# Minibinder contacts on the acetylase RimI

The binder covers a surface of helices, strands and loops on ribosomal protein S18 acetylase RimI from Sphingobacteriaceae, where aromatic and methionine side chains lie among polar and charged ones. The binder has 63 residues, forming three helices and a short C-terminal tail. All structures and binding outcomes here are computed, with no experimental measurement behind them.

Target sequence: MEIVNATADDIPVIHELAEKIWWPTYRPILSDEQISFMLKNMYSEDALLQQIQSGMKFILVKRENHNVAFAGYSKENEAVLKIHKIYVLPSEQGKGTGKNLIEYLTSIARELSIPQVELNVNRANPALGFYEKMGFEIAETVDIPYHQFVLNDYVMRKKLS

Starting binder: MDLDNMTSEELREELMEQLEYIAKHGSNREIRRIVLEIIEKIKDKDKELAYYGWDIVIFWYVI

Predicted starting complex, target first:
């Protein structure tokens, strides 16, 4: 398993991974309308380019020459590295890929002397238990309006010292 | 910044400045909070600009 920095050349791969992962991840908890809308607005190739150009960092996970996961992160401030995106193909379940991704992102935060990692997770997403096992704690409950939708999330933080 | 005392035109201009900042430098928690607050104040008067603002800020809020 290999984790590499993504560039704009990898946008088609990230777009394709997002399309394959979002549907099985979110169909149990979001409407098809919301899934389709958010994929188009956040994971179109033009949207991904805008995110990279604005300074969001992307990484890809490769297994035996296949792209199987991606993440997006940025330095929020001197205290927090924020994981904006973390997605693993369903076929990778049970291989420790999510854990390896979190550990990799944690090592980036440590190298930058950032004492915390933060992420948002939908309150109905079963990944909540996984993040708790990785040392994240619920820090806030938020409801973020977005067009006709509302994002019903927990903000979770992991302290690294 | 006192958003409650700004005119609609001042709010629209401030939103565009914040969104231009995000496009060049990325966002942070305070910028995202300000953007969403402005969007809430203008959404009934300028829905197209509110949609534009939501579509940019969401990159940094979500998953």

Each variant is built on, and compared with, the current lead, initially the starting binder.

## Helix 1 and the tail

A23L enlarges a helix 1 alanine whose backbone hydrogen-bonds to target S54. The variant is predicted to associate far more readily than the starting binder and becomes the current lead. Leucine keeps that bond, adds a backbone bond to target Q50 and rests against it, probably covering surface that alanine cannot reach.

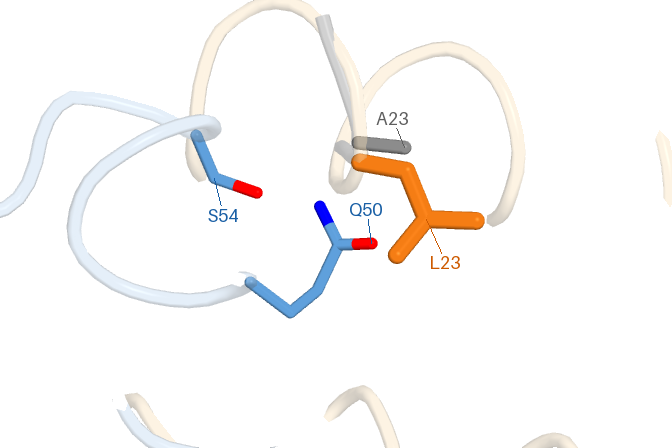
A23L beside target Q50 and S54, with the old side chain gray, the new one orange and target residues blue. Each close-up shows one of several predicted models, with close polar atoms joined by dashes; the text follows the consensus of the predictions, so the two can differ.

R32Q and I63M come together. Binder R32 forms a salt bridge with target E76, while I63 nestles against target I83 through I86, L119 and N120. This binder should bind far less avidly than the current lead. Q32 loses the bridge, and M63 touches a different patch, target I86, Y87 and N120. Either edit could be responsible.

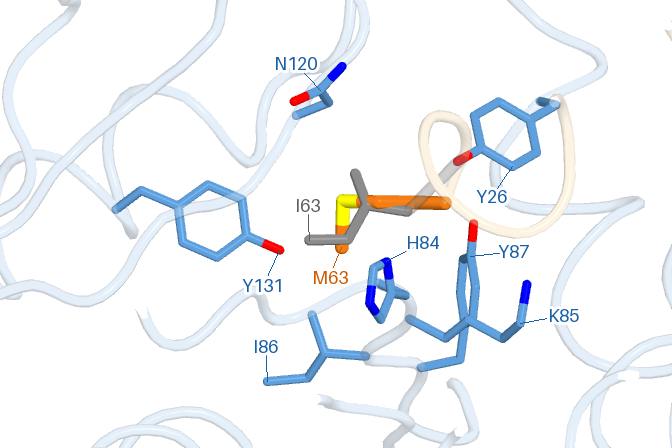
I63M among target Y26, H84, K85, I86, Y87 and N120.

I63Y alone replaces the same isoleucine, whose backbone bonds to target Y26, H84 and Y87. Relative to the current lead, it weakens the predicted interaction. Tyrosine reaches target W22, M38 and L151 and hydrogen-bonds to N122 and D153, but binder F59 and V62 lose contacts. Its neighbors may accommodate the ring poorly.

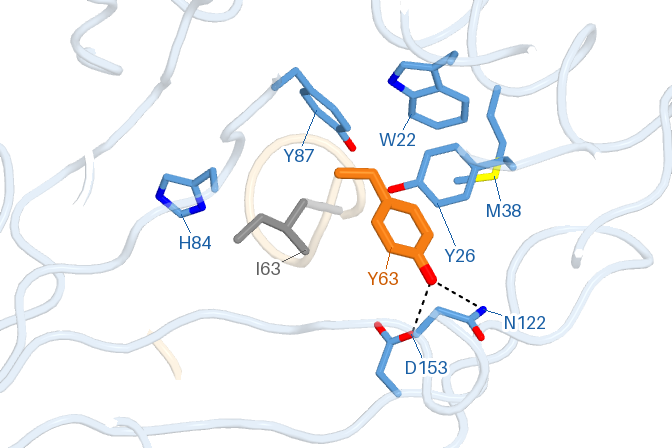
I63Y with target W22, M38, N122 and D153.

## The acidic patch and the end of helix 3

R29H replaces a helix 2 arginine that forms salt bridges with target E118 and E140, near target R157. The prediction is a far worse binder. Histidine retains only the backbone bond to target E76, and its short, rigid side chain may suit this position poorly.

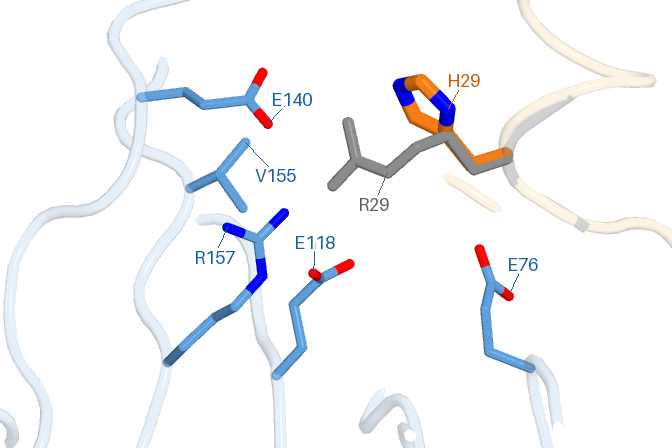
R29H near target E76, E118, E140 and R157.

F59L accompanies I63Y in the next variant. Binder F59 lies against target M42, A47, Q50 and Q51, and I63 against the stretch around H84. The variant is expected to associate more readily than the current lead, and both edits are carried forward. L59 keeps target M42 and Q51, while Y63 contacts W22, Y26, M38, M42 and L151 and bonds to N122 and D153. Since I63Y alone fares worse, F59L makes the difference in this background, perhaps by letting the tyrosine settle. F59L alone is untested.

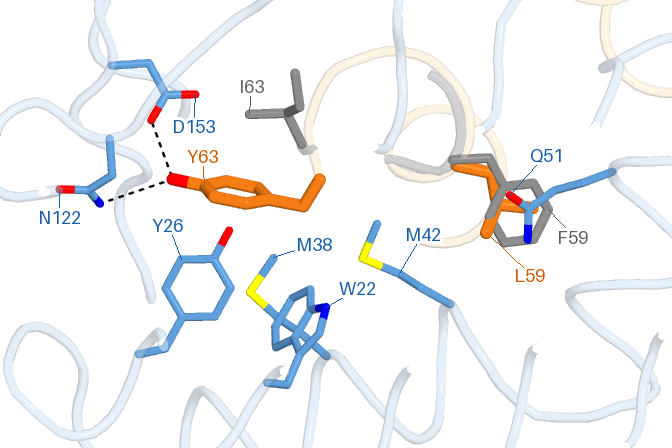
F59L and I63Y with target W22, Y26, M38, M42, Q51, N122 and D153.

R29P removes the arginine that bridges target E118 and E140 and bonds through its backbone to E76. This binder should bind far less avidly than the current lead. Proline leans on target E76, but the hydrogen bond disappears, plausibly because proline has no backbone NH to donate.

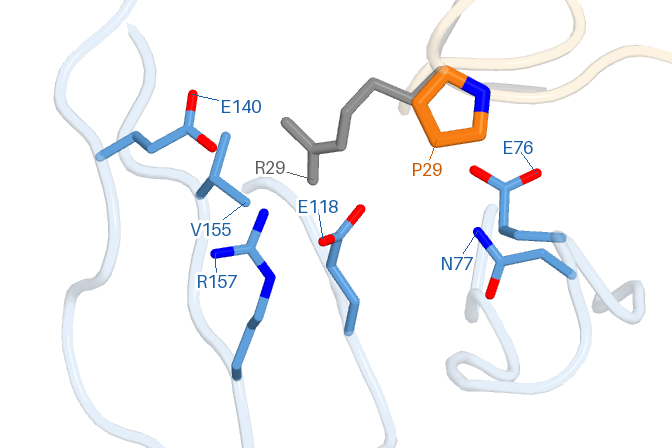
R29P near target E76, E118, E140 and R157.

R29E reverses the charge facing those same glutamates. The predicted interaction is about as strong as the current lead's, and arginine stays. E29 keeps the backbone bond to target E76 but places like charge near E118 and E140. The salt bridges therefore seem dispensable. A flexible, helix-friendly side chain would distinguish arginine and glutamate from histidine and proline, though the contacts alone do not explain the pattern.

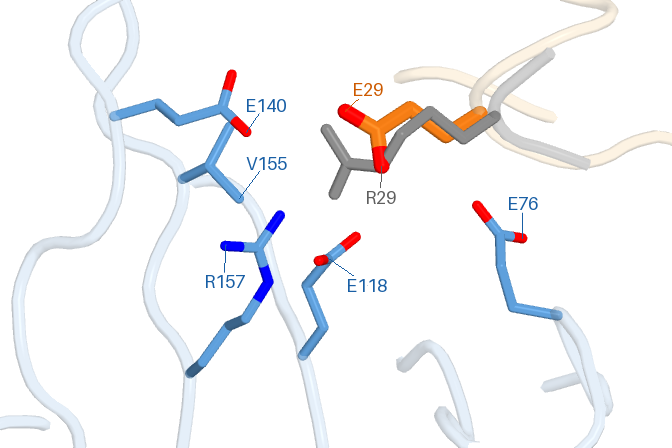
R29E near target E76, E118, E140 and R157.

## The margins of helices 1 and 2

E40Y changes a helix 2 glutamate that only grazes target P145. The predicted result is a far worse binder. Tyrosine finds no lasting target contact, and the interface offers little explanation for so large a loss.

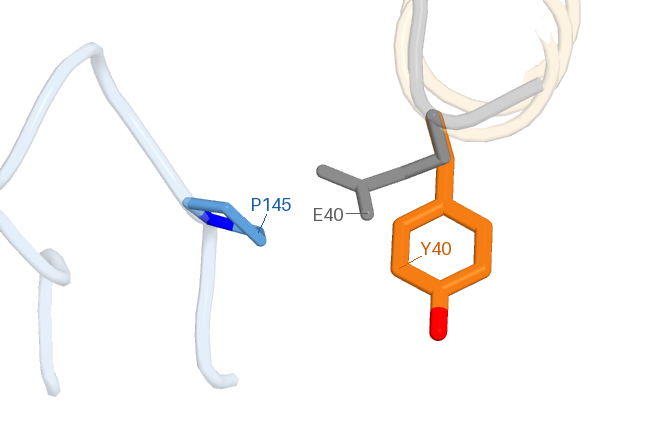
E40Y near target P145.

I22H alters a helix 1 isoleucine with only marginal contact to target S54. The variant is predicted to associate far less readily than the current lead. Its placement on the target is too uncertain to assign contacts. Isoleucine may support the binder's own fold, which a polar ring could disturb.

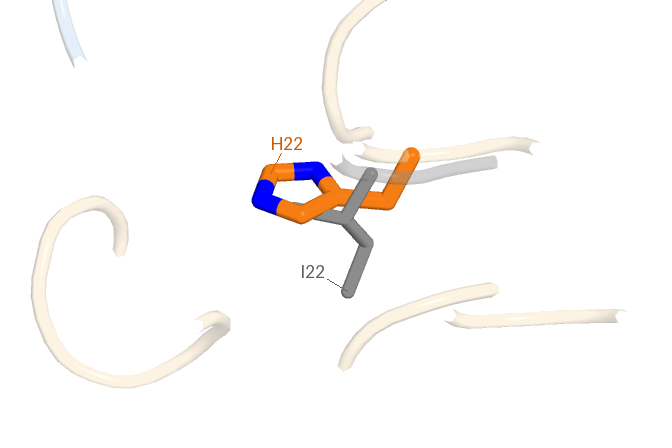
I22H, with no target residue close enough to be drawn.

## The tail and the strand contacts

V62G removes a tail side chain that rests against target N120. This binder should bind more avidly than the current lead, which it replaces. Glycine only brushes target Y26, H84, Y87 and N120, while binder I58 gains contact with L151 and R32 with K82. Reduced bulk or a freer backbone may help the tail fit.

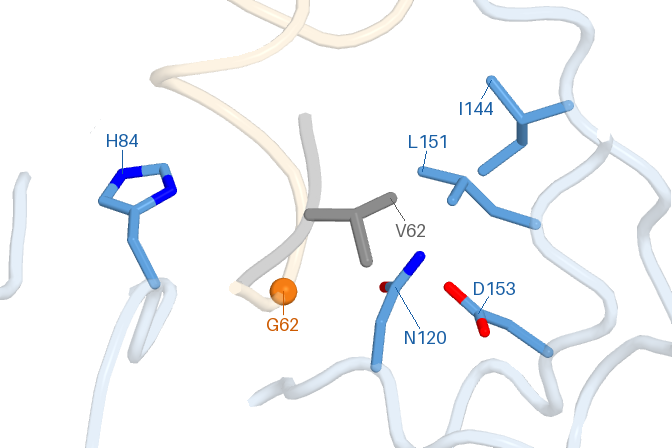
V62G among target H84, N120, I144, L151 and D153.

R32Y replaces the arginine that pairs with target E76 and lies along K82. The modelled interaction becomes weaker than the current lead's. Tyrosine scarcely reaches target K82, and the salt bridge is lost, as is binder R29's backbone bond to E76. Both replacements of R32 remove the bridge and occur in poorer variants, suggesting that this charge is useful.

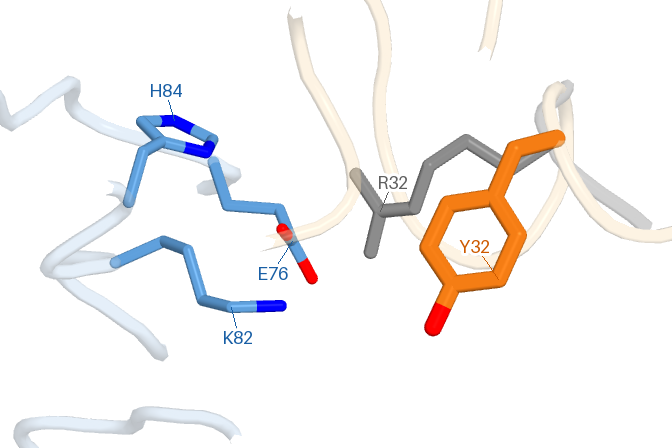
R32Y beside target E76, K82 and H84.

## Helix 1 and the adjoining loop

K24D reverses a charge that lies just within reach of target Q53 and S54. Essentially no change in binding is predicted, and lysine stays. Aspartate is equally peripheral, so charge here probably matters little.

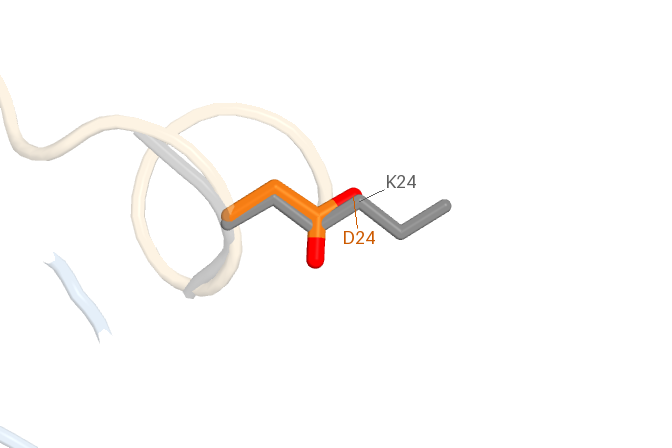
K24D, with no target residue near enough to appear.

L23Y and Y51Q change the leucine against target Q50 and a helix 3 tyrosine against target H147. The variant is expected to associate less readily than the current lead. Both new residues keep those partners, but binder N28 and R32 lose close contact with target E76 and K82, respectively. The effects of the two edits cannot be separated.

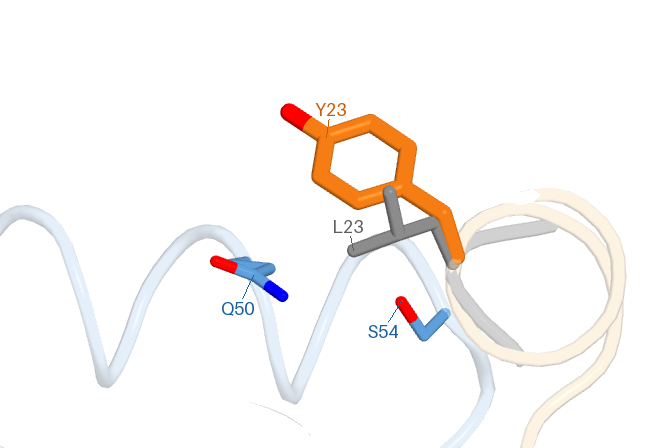
L23Y beside target Q50 and S54.

S27D changes a loop serine in slight contact with target E76. This binder should bind less avidly than the current lead. Aspartate brings negative charge close to that glutamate, and binder R29 trades its backbone bond to E76 for a salt bridge. Repulsion may displace the loop.

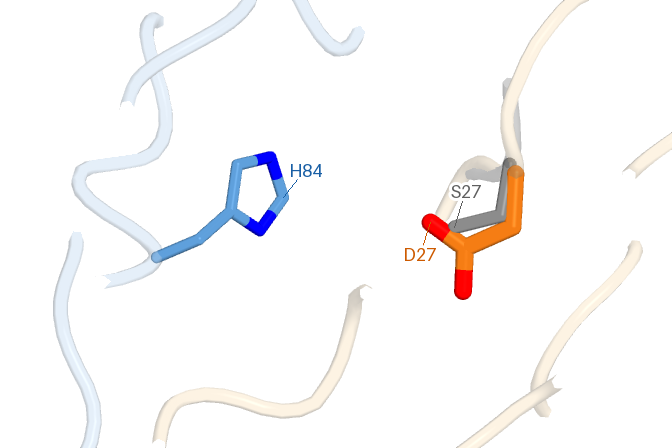
S27D near target H84.

L23Q puts a polar side chain in place of the leucine covering target Q50. Relative to the current lead, the predicted interaction is weaker. Glutamine keeps the backbone bond to target S54 but, like the original alanine, lacks the Q50 contact. This supports a role for nonpolar bulk here.

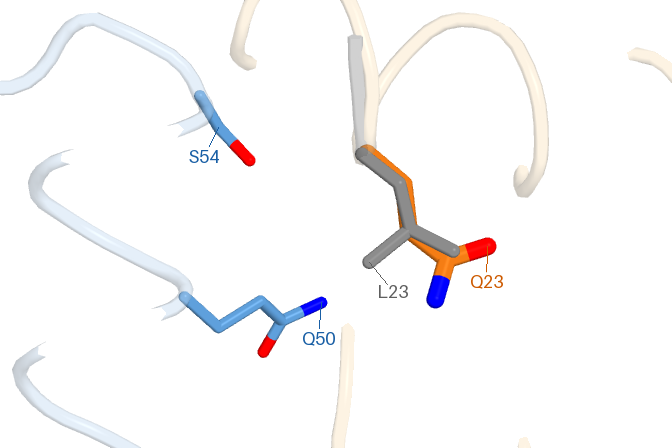
L23Q beside target Q50 and S54.

## The tail and helix 3

G62H and Y63I replace the lightly contacting glycine and the tyrosine that lies among target W22, Y26, M38 and M42. Together they give a far worse binder in the prediction. H62 only skims the target, and I63 bonds through its backbone to target Y26 and Y87 without reproducing the tyrosine's packing or its bonds to N122 and D153. Those losses, crowding at position 62, or both could account for the decline.

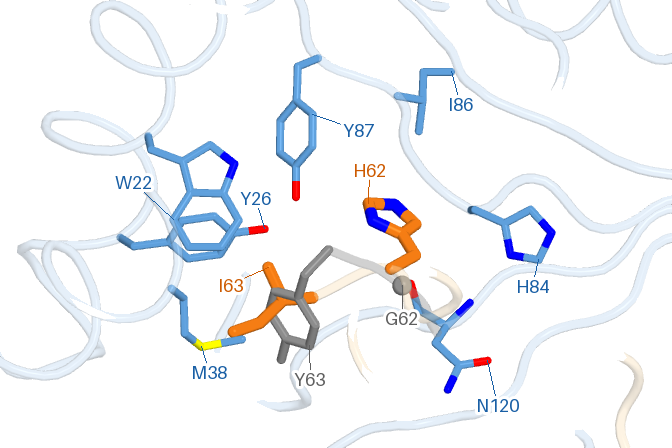
G62H and Y63I among target W22, Y26, M38, H84, Y87 and N120.

Y51N and Y61I replace tyrosines lying against target H147 and I144, respectively. The variant is predicted to associate about as readily as the current lead and is not carried forward. N51 keeps its contact with target H147 and adds a hydrogen bond to it. I61 still meets target I144, while its backbone bond moves from H84 to N120. Neither ring appears essential, although opposing effects could cancel.

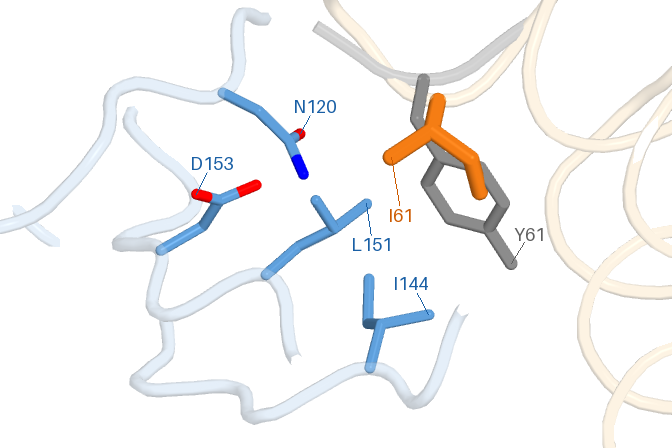
Y61I near target N120, I144, L151 and D153.

## What the predictions favor

The best design carries A23L, F59L, V62G and I63Y. It has a confidently modelled interface and is predicted to bind far better than the starting binder.

Final binder: MDLDNMTSEELREELMEQLEYILKHGSNREIRRIVLEIIEKIKDKDKELAYYGWDIVILWYGY

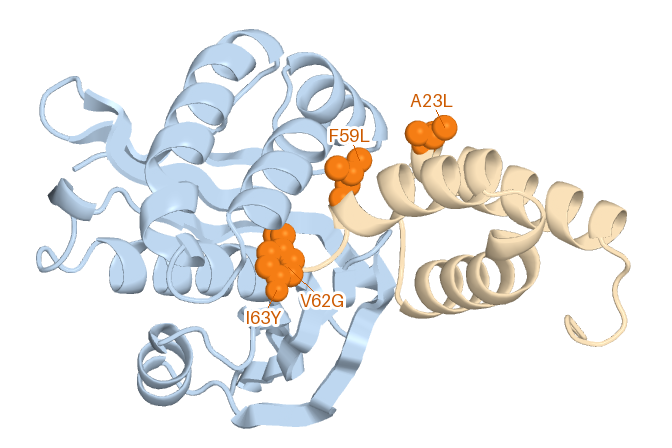
The final complex, with the target pale blue, the binder pale orange and side chains that differ from the start as orange spheres.

The predictions favor leucine at binder position 23, covering target Q50 beside a backbone bond to S54. They favor tyrosine at 63, combining nonpolar contact around target W22, Y26, M38 and M42 with hydrogen bonds to N122 and D153, when leucine occupies 59. Glycine at 62 improves that arrangement. Arginine is preferred at 32, opposite target E76, whereas 29 accepts arginine or glutamate.

Helix 3 supplies further contacts whose side chains are never varied. Binder W54 lies against target P145, Y146 and H147, and D55 bonds to N41, Y146 and H147. Binder I58 covers target M42, Y146 and L151, and W60 meets S54, M56 and H84.

Binder position 24 tolerates charge reversal, and 51 and 61 tolerate the joint change to asparagine and isoleucine. The predictions argue against histidine at 22, glutamine at 23, aspartate at 27, histidine or proline at 29, and tyrosine at 32 or 40. They also disfavor tyrosine at 63 while phenylalanine remains at 59.